Q: The target is a histidine kinase from Eubacteriales, possibly a single domain of it: MREDKSMLETLEQWGCETEKTMERFLDDKEFYQECYDLFIGGEGLEHLKCELDEGRITDAFVNAHGMKGTASNLGLVPIANILSKIVEPLRAGKTDGVMEQYDQLCEIWKKYATLCKNN

The starting nanobody, numbered sequentially, is: QVQLQESGGGLVQPGGSLRLSCAASGFTFSRRVKRWYRQAPGEEREFVAFINSSGGTTNYADSVKGRFTISRDNGKNTLYLQMNSLKPEDTAVYFCVAGGLGAKISWGQGTQVTVSS

Co-folded model of the target and the binder:
């Protein structure tokens, strides 16, 4: 019955907003898990890399901005914060420091992927 | 954008039956529209029933087990809730919900079910 530290407890320890987020998800943990898996287990990160490598700044901005919105809806504050540091330069048509932030995003993403259920 | 329209509610006597429908339009219905919720006056919305994309797995709130049956028709983009042996406690507005796109939750307008003598 009692398990190891729950997903929500882990996210809280990582600095995520869980209380208001679960209110938005009507305390439906399985519903939250499904949306989490679609985001973290999706290909947004890989697509963003391609857009940045190809110099497609407008496409990269739209992608990163959407990813930030999704991270915020899921209460993933540390991810949203890194995405803000990607979004702001891209909004201005600049790439200074963006790849450093992208690398940090990739590292934190690996950690968050461990909470995916994959189904 | 996903649009959800519930129908089939109404006034029914205790012990009666109703069948609710939730018609969805937009992209992939089967992955996103899987749940019914309800909200009684003055209460928070509560979970009622779940069905997975293929229809093979279902789950129900304890208060409705054995009386309600969720089903889906993916060809018609429609989710159903068959409600039997209705009780006054089942009086509520019933909603279907869609999730997944940008982690946003989309609600239908709801359909009123009233169980009263």
């Amino acid at each position: 019955m009692r398990e190891d530290k729950s997903m929500l407890e882990t996210l809280e320890q990582w600095g995520c907003e869980t209380e208001k987020t679960m209110e938005r998800f009507l305390d439906d943990k399985e519903f939250y898990q499904e949306c989490y898996d679609l985001f973290i287990g999706g290909e947004g990160l890989e697509h963003l890399k391609c857009e940045l490598d190809e110099g497609r700044i407008t496409d990269a901005f739209v992608n990163a901005h959407g990813m930030k919105g999704t991270a915020s809806n899921l209460g993933l504050v540390p991810i949203a914060n890194i995405l803000s540091k990607i979004v702001e330069p891209l909004r201005a048509g600049k790439t200074d420091g963006v790849m450093e932030q992208y690398d940090q995003l990739c590292e934190i993403w690996k950690k968050y992927a461990t909470l995916c259920k994959n189904n | 954008q996903v649009q959800l329209q519930e129908s089939g509610g109404g006034l029914v006597q205790p012990g009666g039956s109703l069948r609710l429908s939730c018609a969805a339009s937009g992209f992939t219905f089967s992955r996103r529209v899987k749940r019914w919720y309800r909200q009684a006056p003055g209460e928070e919305r509560e979970f009622v029933a779940f069905i997975n994309s293929s229809g093979g797995t279902t789950n129900y709130a304890d208060s409705v087990k054995g009386r309600f049956t969720i089903s889906r028709d993916n060809g018609k983009n429609t989710l159903y809730l068959q409600m039997n042996s209705l009780k006054p406690e089942d009086t509520a507005v019933y909603f279907c919900v869609a999730g997944g796109l940008g982690a946003k939750i989309s609600w239908g307008q709801g359909t009123q079910v009233t169980v009263s003598s």

A: Everything said here about structures and binding comes from computation, not measurement.

Q: The first step changes the binder's CDR3 with G102Y and A103M. Neither old residue has known contacts, since the start has no reliable pose. Is the predicted effect on affinity positive, negative, or null?

A: Negative. This variant also lacks a reliable pose, so contacts offer no explanation.

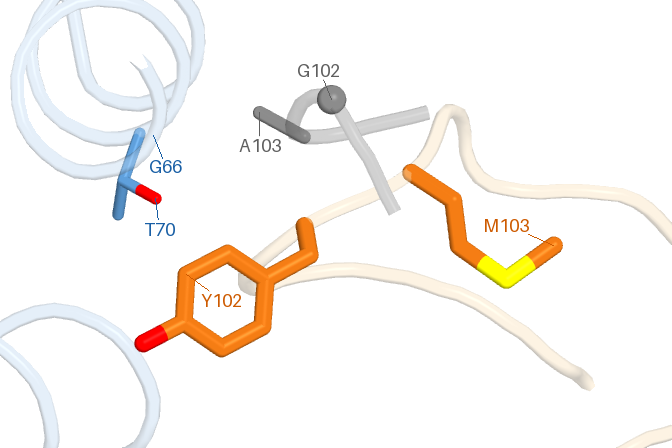
G102Y and A103M near target Gly66 and Thr70, the old binder overlaid on the new pose, with old side chains gray, new ones orange and target residues blue. Throughout, dashed lines are the polar contacts of just the one model drawn; only those that persist from model to model count as bonds in the text.

Q: Can G99A with G102Y, replacing two CDR3 glycines without known contacts, out-bind the start in the predictions?

A: Yes, it can, and it becomes the incumbent. Ala99 rests on target Phe31, while Tyr102 lies against target Gly66 and makes a backbone hydrogen bond to Asn73. Replacing glycines may stiffen the loop while adding contact surface, though neither change can be credited alone.

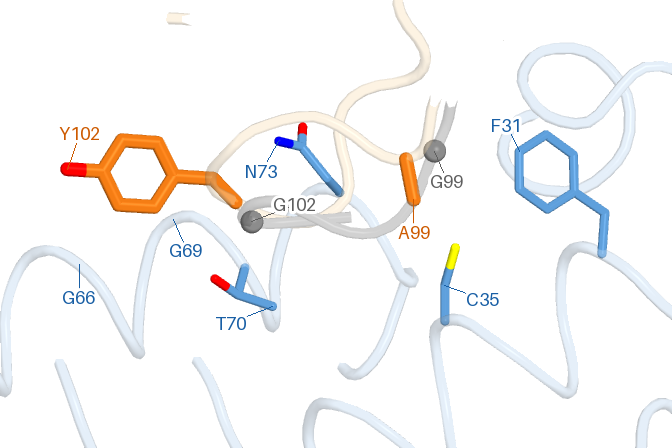
G99A and G102Y with target Phe31, Gly66 and Asn73.

Q: Binder Arg35, in CDR1, packs against target Phe31 and forms a salt bridge with Glu34; Tyr102 has the contacts just described. After R35Y and Y102R, how well is this binder expected to bind?

A: Probably far less well than before. No dependable pose remains. Losing the charge pair, the aromatic packing or both could be responsible.

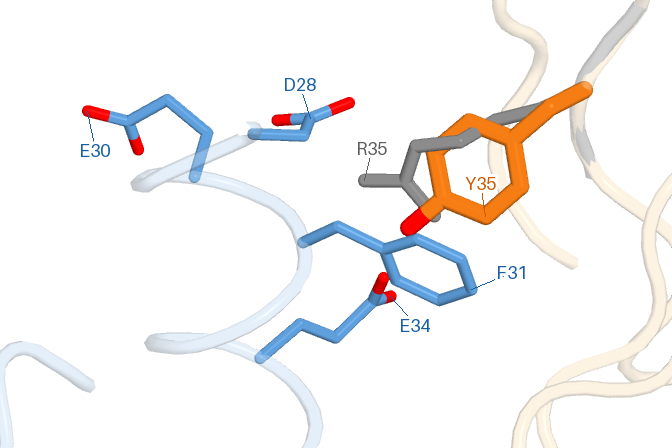
R35Y overlaid on the earlier pose, with target Asp28, Phe31 and Glu34.

Q: Binder Lys34, also in CDR1, forms another salt bridge with target Glu34. What consequence does K34H have for modelled binding?

A: It becomes weaker, and the pose turns uncertain. Histidine is shorter and mostly neutral, so it may not sustain a charge pair that is useful at this stage.

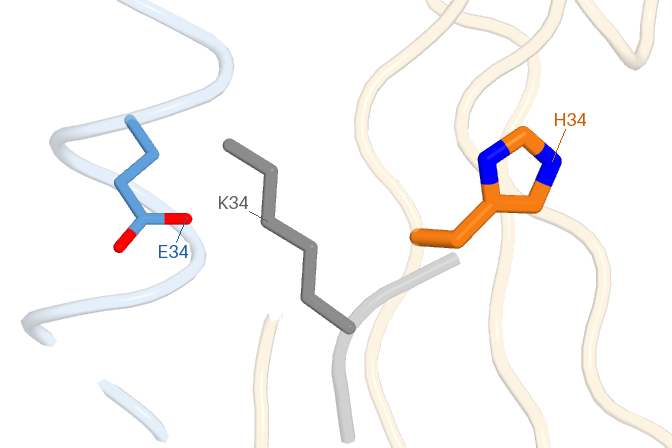
K34H with target Glu34.

Q: Suppose A99E replaced the binder's alanine resting on target Phe31. What would happen to predicted binding?

A: It would probably weaken, with no reliable pose. A larger, negatively charged side chain seems ill suited to an aromatic surface near the target's Glu34.

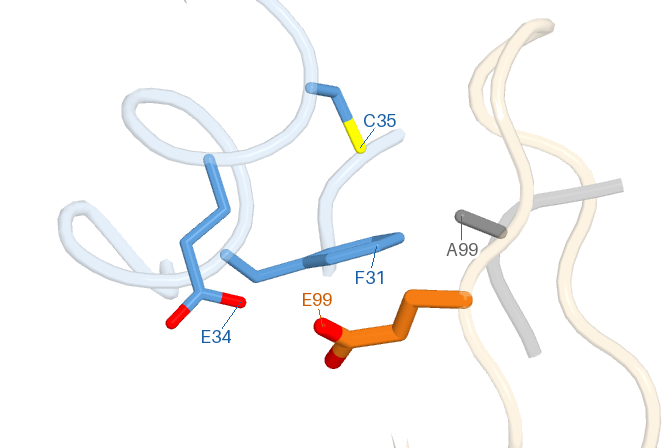
A99E with target Phe31, Glu34 and Cys35.

Q: Binder Ala103 touches target Leu74. Is the predicted effect of A103M positive, negative, or null?

A: Positive, and it is carried forward. Met103 reaches target Cys35, Leu38, Thr70 and Leu74, suggesting that its long, flexible chain fills a largely hydrophobic hollow. Binder Val33 gains packing on target Phe31 and Cys35, and binder Phe50 on Glu34, while Lys34 loses its salt bridge. The first step included this change without Ala99, so its benefit apparently depends on the surrounding loop.

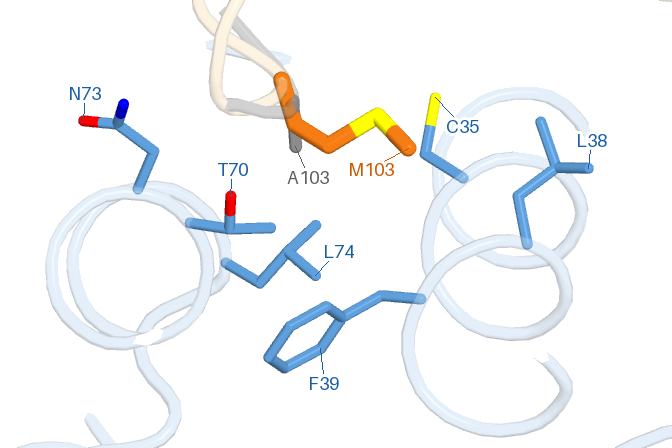
A103M with target Cys35, Leu38, Thr70 and Leu74.

Q: Binder Met103 contacts those four residues, and Tyr102 still meets target Gly66 and Asn73. Can Y102L with M103I out-bind the incumbent in the model?

A: No, it falls far short, and has no trustworthy pose. Both replacements are hydrophobic but branched, so a flat ring, a slender chain or both may be needed here.

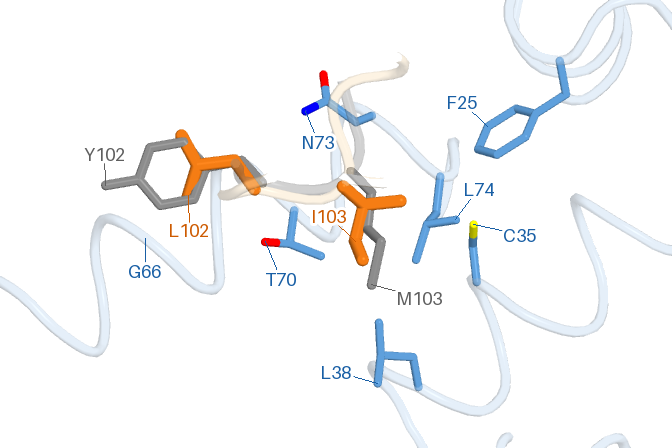
Y102L and M103I with target Leu38, Gly66, Thr70 and Leu74.

Q: Binder Arg35 now pairs with target Asp28 and Glu34 and packs against Phe31. Ser53, in CDR2, grazes target Leu38. After R35K and S53A, how good is the expected binding?

A: Probably poorer than before. Lys35 keeps Asp28 and Phe31 but loses Glu34, which Ala53 only brushes. Arginine's broad charged tip may span two acids better than lysine's, although S53A could contribute.

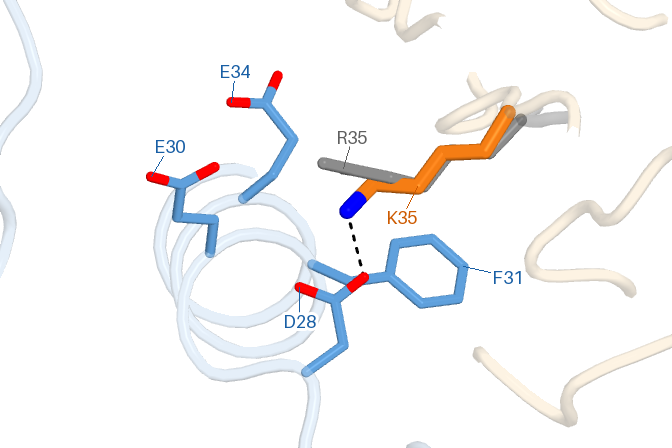
R35K with target Asp28, Phe31 and Glu34.

Q: Binder Ala98 hardly touches target Phe31, while Tyr102 contacts Gly66 and Asn73. What do A98Y and Y102K do to computed binding?

A: It becomes weaker. Tyr98 still only grazes Phe31. Lys102 keeps the backbone hydrogen bond but packs against target Gly69 instead. Binder Lys34 regains its salt bridge, but Val33 and Phe50 lose their packing, and binder Glu44 approaches the like-charged target Asp27. The lost packing and repulsion may outweigh the restored bridge.

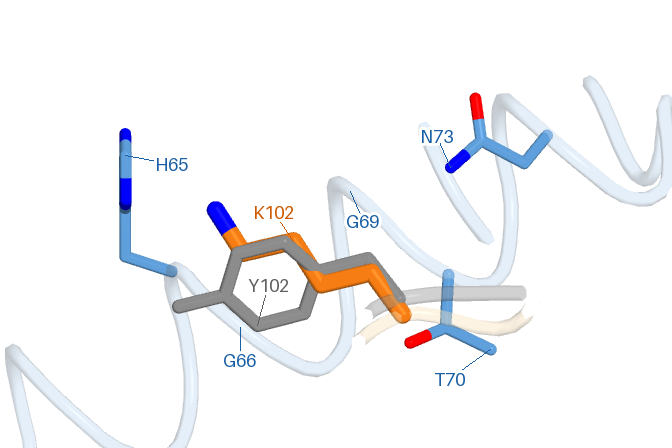
Y102K with target Gly66, Gly69 and Asn73.

Q: Suppose R35Y alone replaced the binder arginine that contacts target Asp28, Phe31 and Glu34. What would happen to predicted binding?

A: It would probably weaken greatly, leaving no reliable pose. This isolates the position: tyrosine could pack against Phe31, but presumably cannot replace a positive charge between two acids.

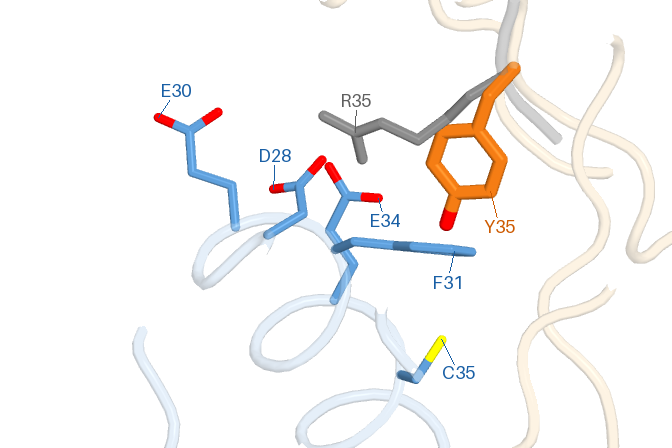
R35Y overlaid on the earlier pose, with target Asp28, Phe31 and Glu34.

Q: Binder Phe50, in CDR2, leans on target Glu34. Is the predicted effect of F50Y positive, negative, or null?

A: Essentially null, so the incumbent stays. Tyr50 hydrogen-bonds to Glu34, while binder Val33 loses contact with target Cys35. The gain and loss may cancel.

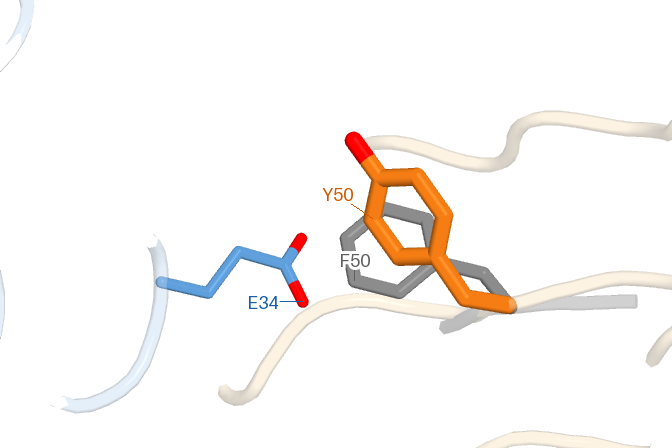
F50Y with target Glu34.

Q: Binder Ser53 only skims target Leu38. Can the S53T variant out-bind the incumbent in the model?

A: No, it roughly ties and is not kept. Thr53 touches Leu38 just as lightly, so the extra methyl apparently adds little.

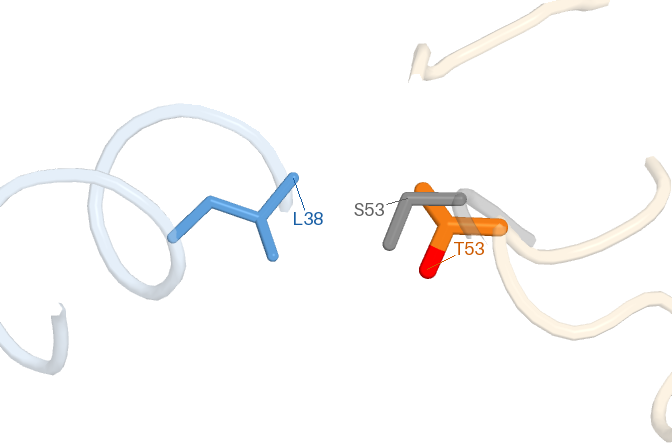
S53T with target Leu38.

Q: Binder Val97, in CDR3, packs against target Leu26 and Phe31, and Arg35 bridges Asp28 and Glu34. After R35K and V97I, how well is the binder expected to bind?

A: Probably much less well, and the pose becomes unreliable. Lys35 retained a pose when paired with S53A, so the bulkier isoleucine may crowd this spot, but V97I is not tested alone.

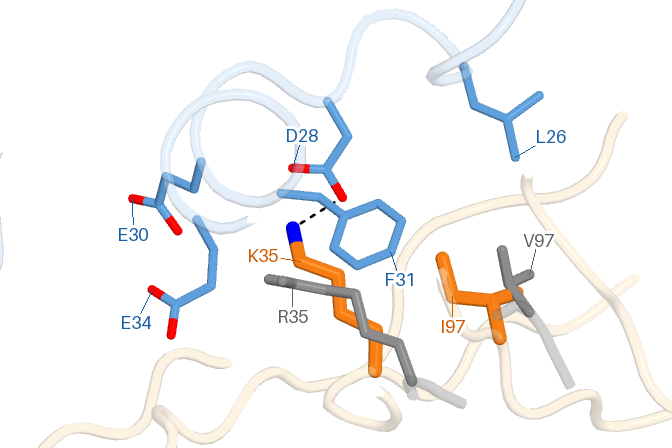
R35K and V97I with target Leu26, Asp28, Phe31 and Glu34.

Q: Binder Lys34 now has no consistent target contact, and Lys104, in CDR3, brushes target Asn73. What consequence do K34V and K104E have for modelled binding?

A: It becomes stronger, and both are kept. Val34 has no consistent contact either, and Glu104 still just brushes Asn73, so contacts do not explain the gain. Lysine at binder position 34 appears dispensable once its salt bridge is gone.

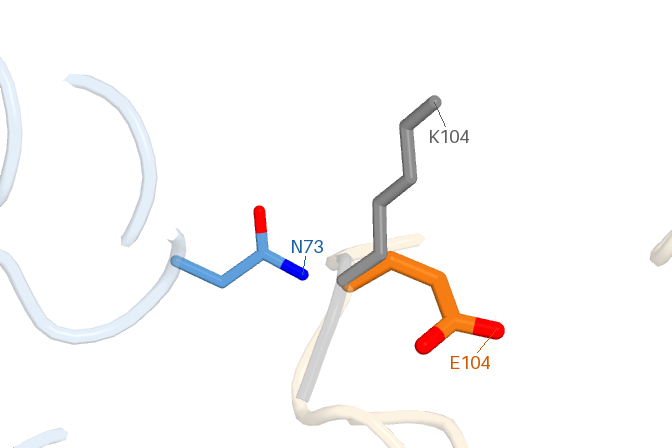
K104E with target Asn73.

Q: Suppose F50H and E104L were introduced, where binder Phe50 rests on target Glu34 and Glu104 grazes Asn73. What would happen to predicted binding?

A: It would probably weaken. His50 trades packing for a hydrogen bond to Glu34, and Leu104 remains peripheral. The smaller ring or the lost charge could be responsible. As with Tyr50, this hydrogen bond comes with no net gain.

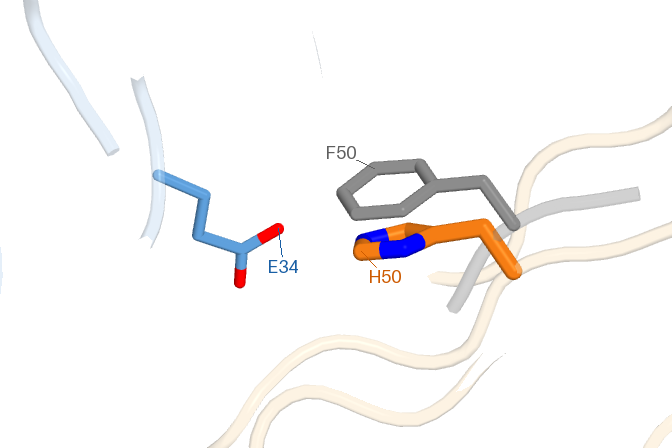
F50H with target Glu34.

Q: Binder Arg31, in CDR1, has no lasting target contact, and Asn52, in CDR2, lightly touches target Glu34. Is the predicted effect of R31L with N52R positive, negative, or null?

A: Positive, and both are kept. Leu31 makes no lasting contact, and Arg52 only grazes target Glu34 and Asn119. Binder Arg35 gains a hydrogen bond to the backbone of target Glu30, and Phe50 shifts from Glu34 to Glu30. A subtle reseating may explain the gain.

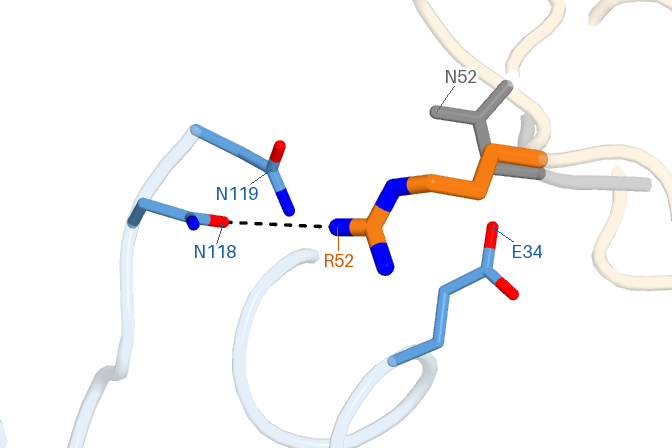
N52R with target Glu34 and Asn119.

Q: Which design is best overall?

A: This last one, predicted to bind far better than the start, with a confidently modelled interface. It carries R31L, K34V, N52R, G99A, G102Y, A103M and K104E: QVQLQESGGGLVQPGGSLRLSCAASGFTFSLRVVRWYRQAPGEEREFVAFIRSSGGTTNYADSVKGRFTISRDNGKNTLYLQMNSLKPEDTAVYFCVAAGLYMEISWGQGTQVTVSS

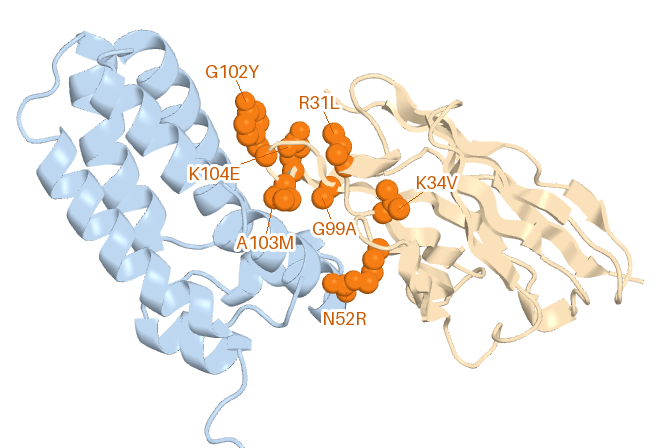
The final complex, target pale blue and binder pale orange, with side chains that differ from the start as orange spheres.

Q: What does this target want from a binder?

A: The predictions favor nonpolar cover for target Phe31 and its neighbors Phe25, Leu26 and Cys35, supplied by binder Val33, Val97, Ala99, Ile105 and Trp107. They favor methionine at binder position 103, reaching toward target Leu38, Thr70 and Leu74, and tyrosine at 102, against target Gly66 with its backbone bonded to Asn73.

Along the target's acidic stretch, they favor binder Arg35 pairing with Glu34 and bonding to the Glu30 backbone. Binder Tyr37 hydrogen-bonds to target Asp28, Phe50 rests on Glu30, and the Ser53 backbone bonds to Glu34.

They disfavor tyrosine at binder position 35 and glutamate at 99. Less certainly, because these changes come in pairs, they disfavor lysine at 35, isoleucine at 97 or 103, and leucine, lysine or arginine at 102.